Target: flavin reductase from Chloroflexota.

Target sequence: MPPTMNQLVSVDPTAFRQVMRRFPTGVTLLTVRAGDAIHGMTANSFTSVSLDPVLVLVCIKKNSATHEFVSRAGYFAINILSDAQELVARRFAHQVASPADPFADLAYHAEATGAPILDDCIGFLDCRVVAAHDAGDHTIFVGEAHALGFGASREATPLLWLDGTYESLAR

Starting minibinder: MLTPRQVELAKSRLARAEAAGAPEEQIEAMRRVLEANARGEGENIEQDYMNALSKLSFYVEPGDELRQ

Backbone model:
Amino acid sequence: MPPTMNQLVSVDPTAFRQVMRRFPTGVTLLTVRAGDAIHGMTANSFTSVSLDPVLVLVCIKKNSATHEFVSRAGYFAINILSDAQELVARRFAHQVASPADPFADLAYHAEATGAPILDDCIGFLDCRVVAAHDAGDHTIFVGEAHALGFGASREATPLLWLDGTYESLAR
Amino acid sequence: MLTPRQVELAKSRLARAEAAGAPEEQIEAMRRVLEANARGEGENIEQDYMNALSKLSFYVEPGDELRQ
């Protein structure tokens, strides 16, 4: 067995993205309501944190509209997307043109916080922000789930992100 | 009252929205918020800002690869 010498590259944003592309994730729509205004952003920087209390986190770029919404509202919801929702993911990642109202053709409702919950998501967590941690060019928002459940696509194949592209599993 | 950081971001976003040809209604909504803030007017200035930001963000936020 040959010696295992890893290819060492410079620590910079380009190399970091290249390495992270090999780490598959699910894809979510992060949603938030601040008063009368609603907002959404496609996010994969999401993970579970704790079972007791029920906590998740999301990492949101400073100076983004999303950061301002979550900071103002103190809430956010996570909508887990199915492979039938790639166009939704592209819209809220600003990778395709959006209607003037990006929610106009989406069916959604509210649970605990007022944040839009997609009727046809796989599942959702509707959260209150309980902590915000400075983390370089992002803030880590920790949310406690005040409601969680499943959408109409509960049994659907999830949307994945891998190698800089959207993917799905073979059935 | 909007914070100085919010004002800075809003002005930058307006400039980008104008360059990108965003609809005049959405540009005007944010301009009205900034003008009212500068005069110390408007009891709902923060909500008006959030409403304007909601509409403008889809013309000015850059497309990006998802964070990995």

All structures and binding effects described here came from computational prediction, and none was measured.

## Candidate 1

Asp64Ser, in the binder's C-terminal loop, left predicted affinity essentially unchanged. Serine gave up a salt bridge to target Arg17 but kept the backbone hydrogen bond to target Gln95, suggesting the charge pair contributed little. The starting design remained the current lead.

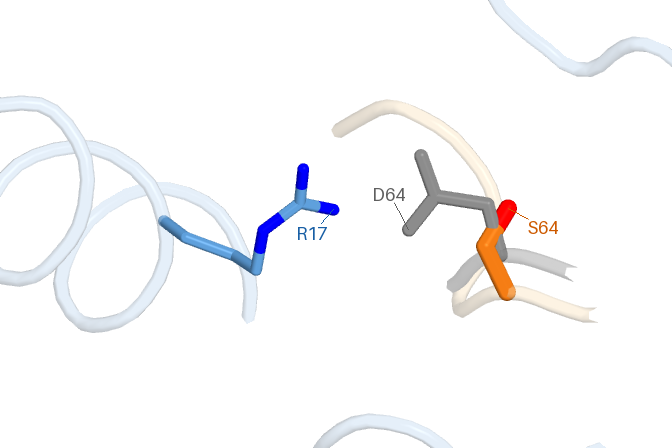
Asp64Ser beside target Arg17, with the old side chain gray, the new one orange and target residues blue. Here and below, any dashes link polar atoms that lie close in one sampled model; the description keeps to bonds found in a majority of the models.

## Candidate 2

Arg5Glu/Met50Phe was predicted to strengthen binding and became the current lead. In binder helix 1, Glu5 lost arginine's hydrogen bond to target Asn63. In helix 3, Phe50 kept methionine's contacts with target Phe69 and Arg72 and also reached Ala34 and Glu68. A broad ring plausibly suited this patch, though the pair could not separate the two effects.

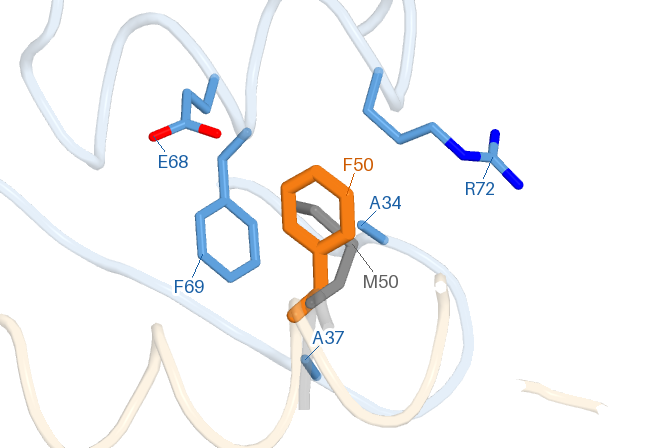
Met50Phe with target Ala34, Glu68, Phe69 and Arg72.

## Candidate 3

With Arg13Lys/Phe58Leu/Leu66Glu, computed binding went down, and the set was dropped. Binder Lys13 lacked arginine's salt bridge to target Glu68, and Leu58 traded target Phe92 and His94 for Ser98. Binder Glu66 abandoned leucine's packing against target Val27, Thr42, Asn44, Trp161 and Tyr166. Charge probably suited that largely nonpolar site poorly, but no mutation was isolated.

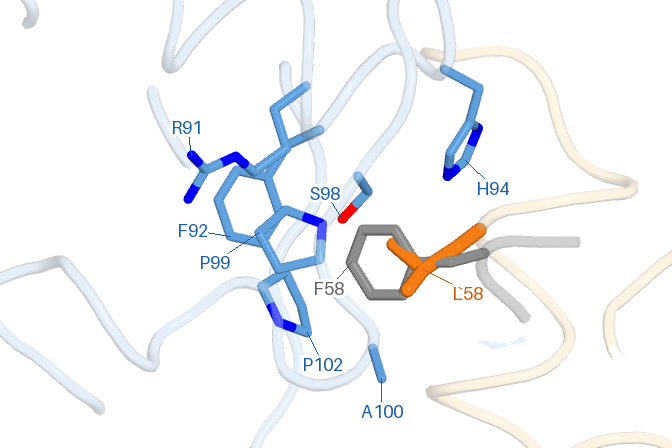
Phe58Leu with target Phe92, His94, Ser98 and Pro102.

## Candidate 4

Phe58Pro increased predicted affinity and gave a new current lead. Late in binder helix 3, phenylalanine had rested against target Phe92, His94 and Pro102, whereas proline met only Pro102. The contacts did not explain the gain. Proline's constrained backbone may have helped position the following loop.

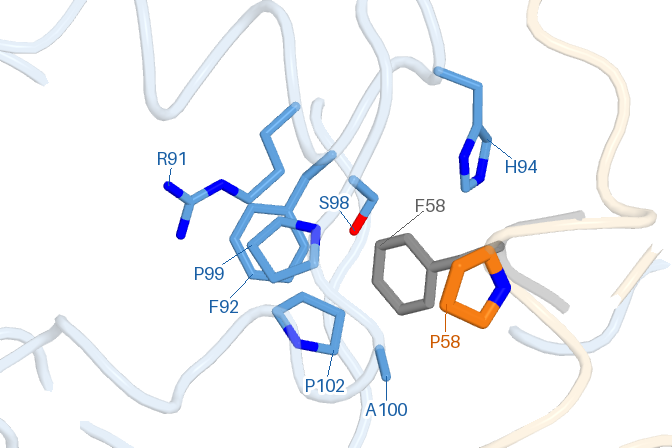
Phe58Pro with target Phe92, His94 and Pro102.

## Candidate 5

Arg67Glu made no clear difference to computed binding and was set aside. Near the binder's C-terminus, arginine had only grazed target Arg17 and Asn44, while glutamate formed a salt bridge with target Arg21. Competition from water may have limited the value of that pairing.

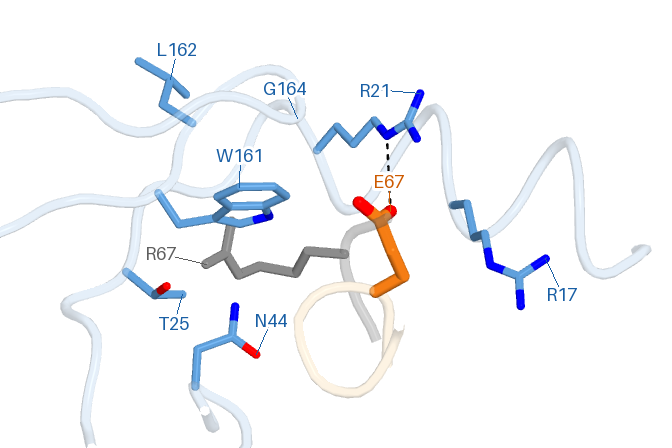
Arg67Glu with target Arg17, Arg21 and Asn44.

## Candidate 6

Leu9Phe/Phe50Met/Asp64Ser was inferior by the score and was discarded. Binder Phe9 added contacts with target Ser64 and Ala65, but binder Arg13 lost its salt bridge to target Glu68. Met50 no longer reached that glutamate, and Ser64 replaced its link to target Arg17 with a backbone hydrogen bond to Gln95. Since Asp64Ser had been neutral earlier, the other mutations were likelier causes.

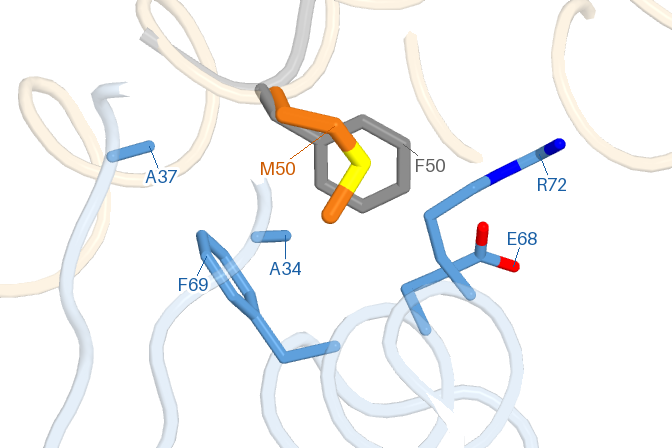
Phe50Met with target Ala34, Glu68, Phe69 and Arg72.

## Candidate 7

Gln26Glu/Phe50Met/Glu65Asp was predicted to weaken binding, so the current lead stood. In binder helix 2, Glu26 lost a marginal contact with target Ala100, while in the loop Asp65 settled against target Arg17. Binder Met50 lost the ring's contacts with target Ala34 and Glu68, a plausible but unisolated cause.

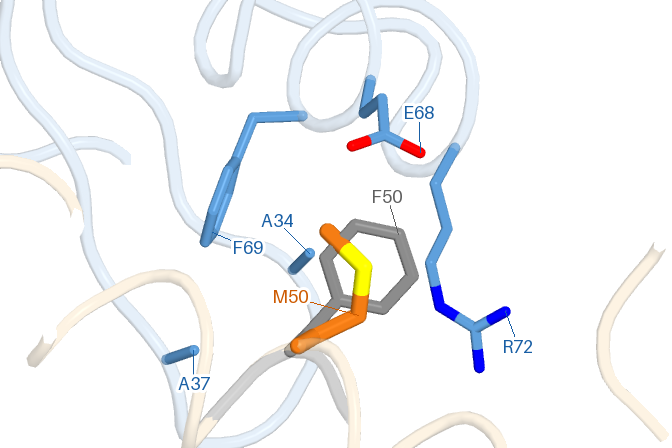
Phe50Met near target Ala34, Glu68, Phe69 and Arg72.

## Candidate 8

For Leu9Phe/Glu46Asp, predicted affinity held steady, and neither mutation was kept. Binder Phe9 again covered more of the target while Arg13 lost its salt bridge. In binder helix 3, the shorter Asp46 stopped packing against target Arg72 but retained the charge pair, suggesting either acid could serve.

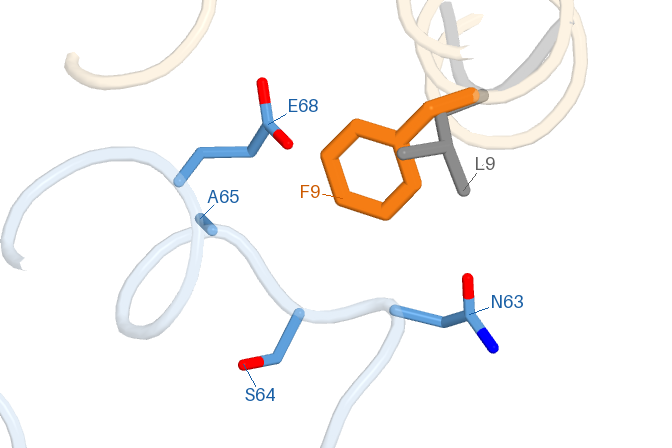
Leu9Phe with target Asn63, Ser64, Ala65 and Glu68.

## Candidate 9

Phe50Met/Asn51Leu lowered computed binding and was rejected. Binder Met50 again missed target Ala34 and Glu68. Its neighbor Leu51 packed against target Asp36 and Ala37, which asparagine had only brushed. Meanwhile, binder Gln47 and Ser54 lost their hydrogen bonds to the backbone of target Ala34 and Ile38, respectively. Either mutation could have been responsible.

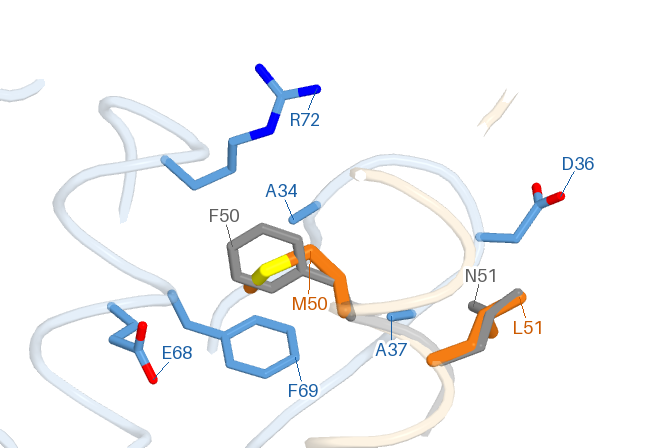
Phe50Met/Asn51Leu with target Ala34, Asp36, Ala37, Glu68, Phe69 and Arg72.

## Candidate 10

Gln47Arg/Gly63Ala/Arg67Leu was level with the current lead by the score and was not adopted. Binder Arg47 lost glutamine's hold on target Ala34 and Gly35, and Ala63 stayed peripheral. Binder Leu67 gained packing against target Ser45 and His138, plus a backbone hydrogen bond to Asn44. Gains and losses may have cancelled.

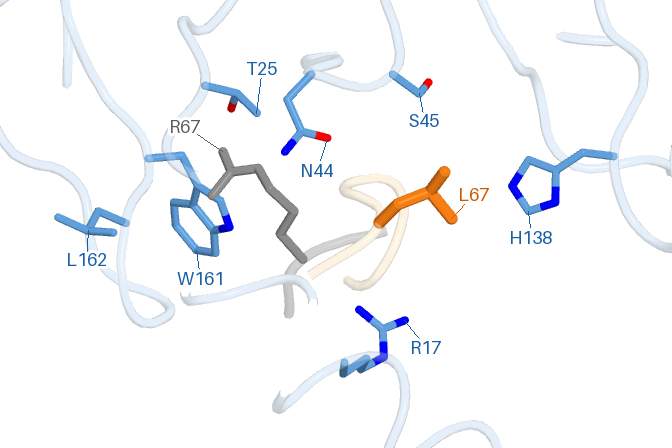
Arg67Leu with target Asn44, Ser45 and His138.

## Candidate 11

Leu9Phe alone had no clear effect on predicted affinity, so leucine stayed. The ring extended leucine's contacts with target Asn63 and Glu68 to Ser64 and Ala65. However, binder Arg13, Tyr49 and Leu53 each lost an interaction with that target helix. The extra bulk apparently gained only what its neighbors surrendered, which pointed to Phe50Met in candidate 6.

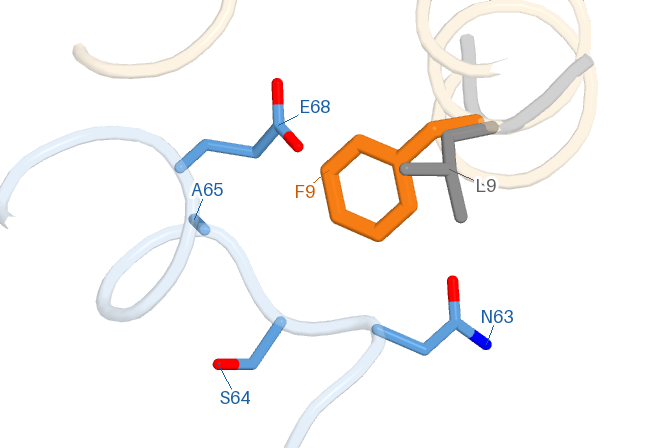
Leu9Phe beside target Asn63, Ser64, Ala65 and Glu68.

## Candidate 12

With Asn51Leu alone, computed binding stayed about the same, and the current lead was retained. New packing against target Asp36 and Ala37 seemed to offset the hydrogen bonds lost by binder Gln47 and Ser54. Candidate 9 differed only by Phe50Met, so its decline could now be traced to removing the ring.

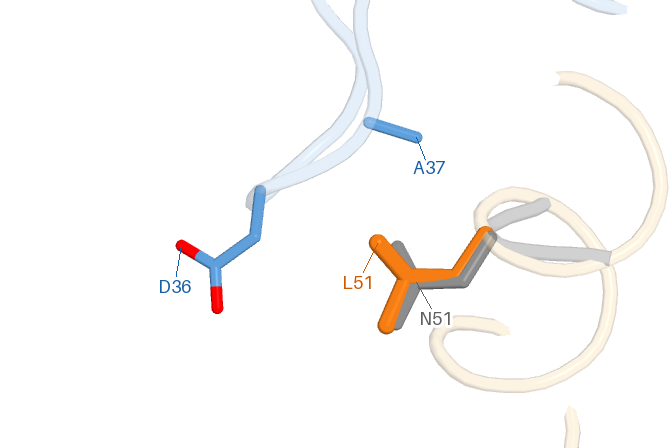
Asn51Leu with target Asp36 and Ala37.

## Candidate 13

Predicted affinity decreased sharply with Leu9Glu/Tyr49Phe/Pro62Met, which was discarded. Binder Glu9 put negative charge beside target Glu68, Phe49 lacked tyrosine's hydroxyl for hydrogen bonding to it, and Arg13 lost its salt bridge. Binder Met62, like proline, only skimmed target His94. The combined disruption around target Glu68 offered the likeliest explanation.

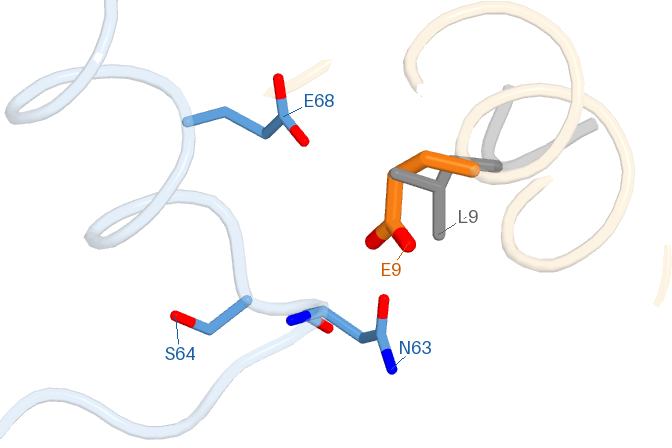
Leu9Glu with target Asn63, Ser64 and Glu68.

## Candidate 14

Leu9Glu/Phe50Tyr/Asp64Glu was far inferior by the score and was also dropped. Binder Glu9 made only slight contact where leucine had packed against target Asn63 and Glu68. Tyr50 kept phenylalanine's partners, while binder Glu64 left target Arg17 for Met41. Leu9Glu, shared with the previous candidate, was the main suspect, although it was never tested alone.

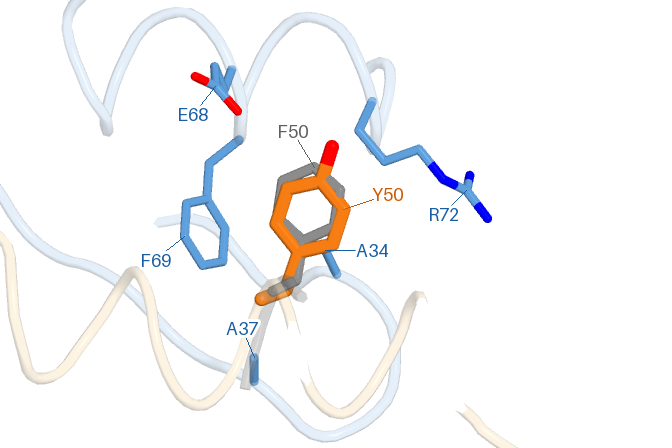
Phe50Tyr with target Ala34, Glu68, Phe69 and Arg72.

## Candidate 15

Leu9Phe/Gln47Asp was predicted to weaken binding and was not kept. Binder Phe9 behaved much as when it was neutral alone, implicating Asp47. Aspartate exchanged glutamine's hydrogen bond to target Ala34 and packing on Gly35 for a salt bridge to Arg72. Candidate 10 had tolerated losing those contacts, so the added negative charge, near target Asp36, may have mattered.

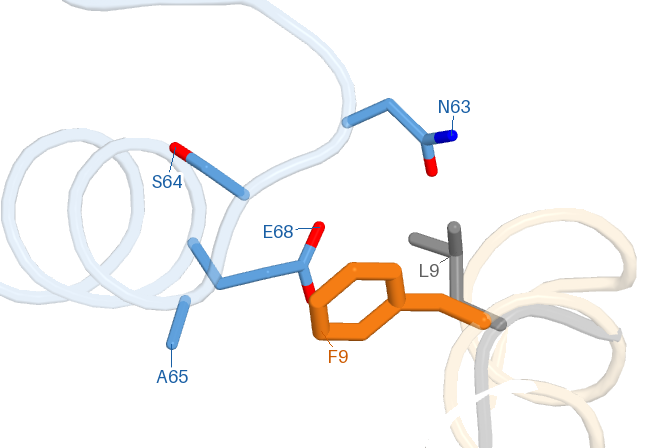
Leu9Phe against target Asn63, Ser64, Ala65 and Glu68.

## Candidate 16

Computed binding went up with Glu5Arg/Glu46Asp/Arg67Glu, which became the current lead. Binder Arg5 restored the hydrogen bond to target Asn63, and Asp46 preserved the contacts with Arg72. Binder Glu67 paired with target Arg21 and engaged Arg17, while neighboring Leu66 gained contacts with target Ala43 and Trp161. Glu46Asp and Arg67Glu had appeared in neutral candidates, so Arg5 or the combination may have supplied the gain.

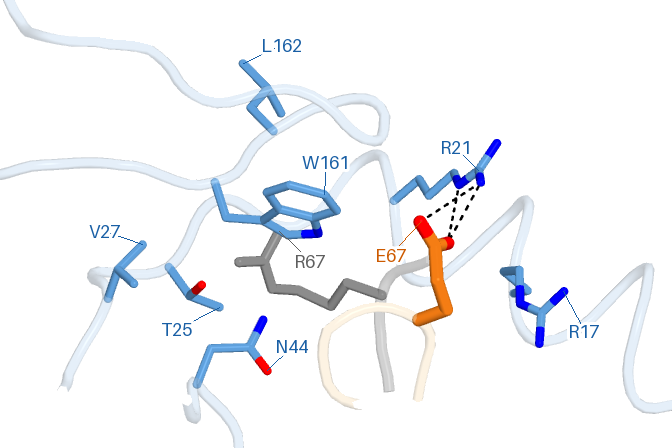
Arg67Glu with target Arg17, Arg21 and Trp161.

## Candidate 17

Asn51Leu/Glu65Asp decreased predicted affinity, leaving the current lead in place. Binder Leu51 again gained packing at the expense of the Gln47 and Ser54 hydrogen bonds. Binder Asp65 still touched target Met41, but Pro58 lost target Pro102. Leu51 had been neutral on the previous lead, so the shorter acid was suspect, though its own contacts offered no explanation.

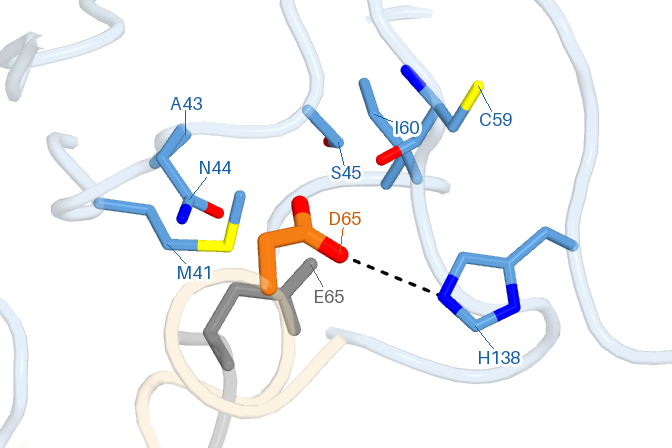
Glu65Asp with target Met41, Ala43 and Asn44.

## Final design

Candidate 16 was the best overall, with far stronger predicted binding than the start and a confidently modelled interface. Its net mutations were Glu46Asp/Met50Phe/Phe58Pro/Arg67Glu.

Final sequence: MLTPRQVELAKSRLARAEAAGAPEEQIEAMRRVLEANARGEGENIDQDYFNALSKLSPYVEPGDELEQ

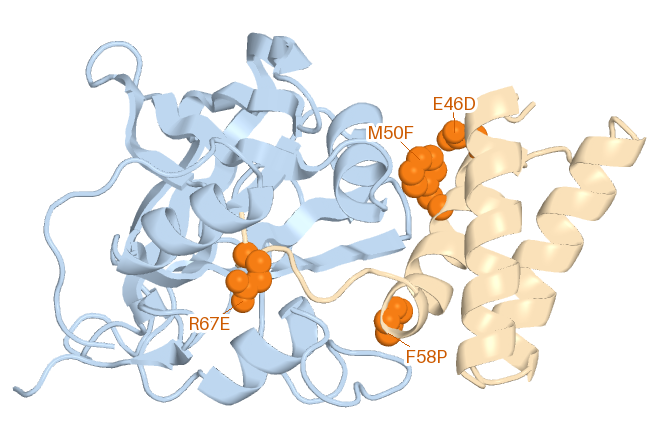
The final complex, with the target pale blue, the binder pale orange and side chains differing from the start as orange spheres.

The predictions favored a binder that covered the target helix bearing Ala65, Glu68, Phe69 and Arg72. The best-supported choices were phenylalanine over methionine at binder position 50 and proline over phenylalanine at 58. Binder Leu53 added nonpolar packing, Arg13 and Tyr49 gave target Glu68 polar partners, and an acid at 46 paired with target Arg72. Binder Leu9 and Arg5 met target Asn63, while Gln47 and Ser54 hydrogen-bonded to the target backbone at Ala34 and Ile38.

In the binder's tail, the favored arrangement set nonpolar Leu66 against target Trp161 and Tyr166, with acidic Glu67 facing target Arg17 and Arg21, although that acid gave no gain alone.

On evidence from combined mutations, the predictions argued against glutamate at binder positions 9 and 66, aspartate at 47 and 65, and removing the polar partners of target Glu68. Larger nonpolar side chains at 9 or 51 brought no predicted benefit, apparently because they cost neighboring residues their interactions.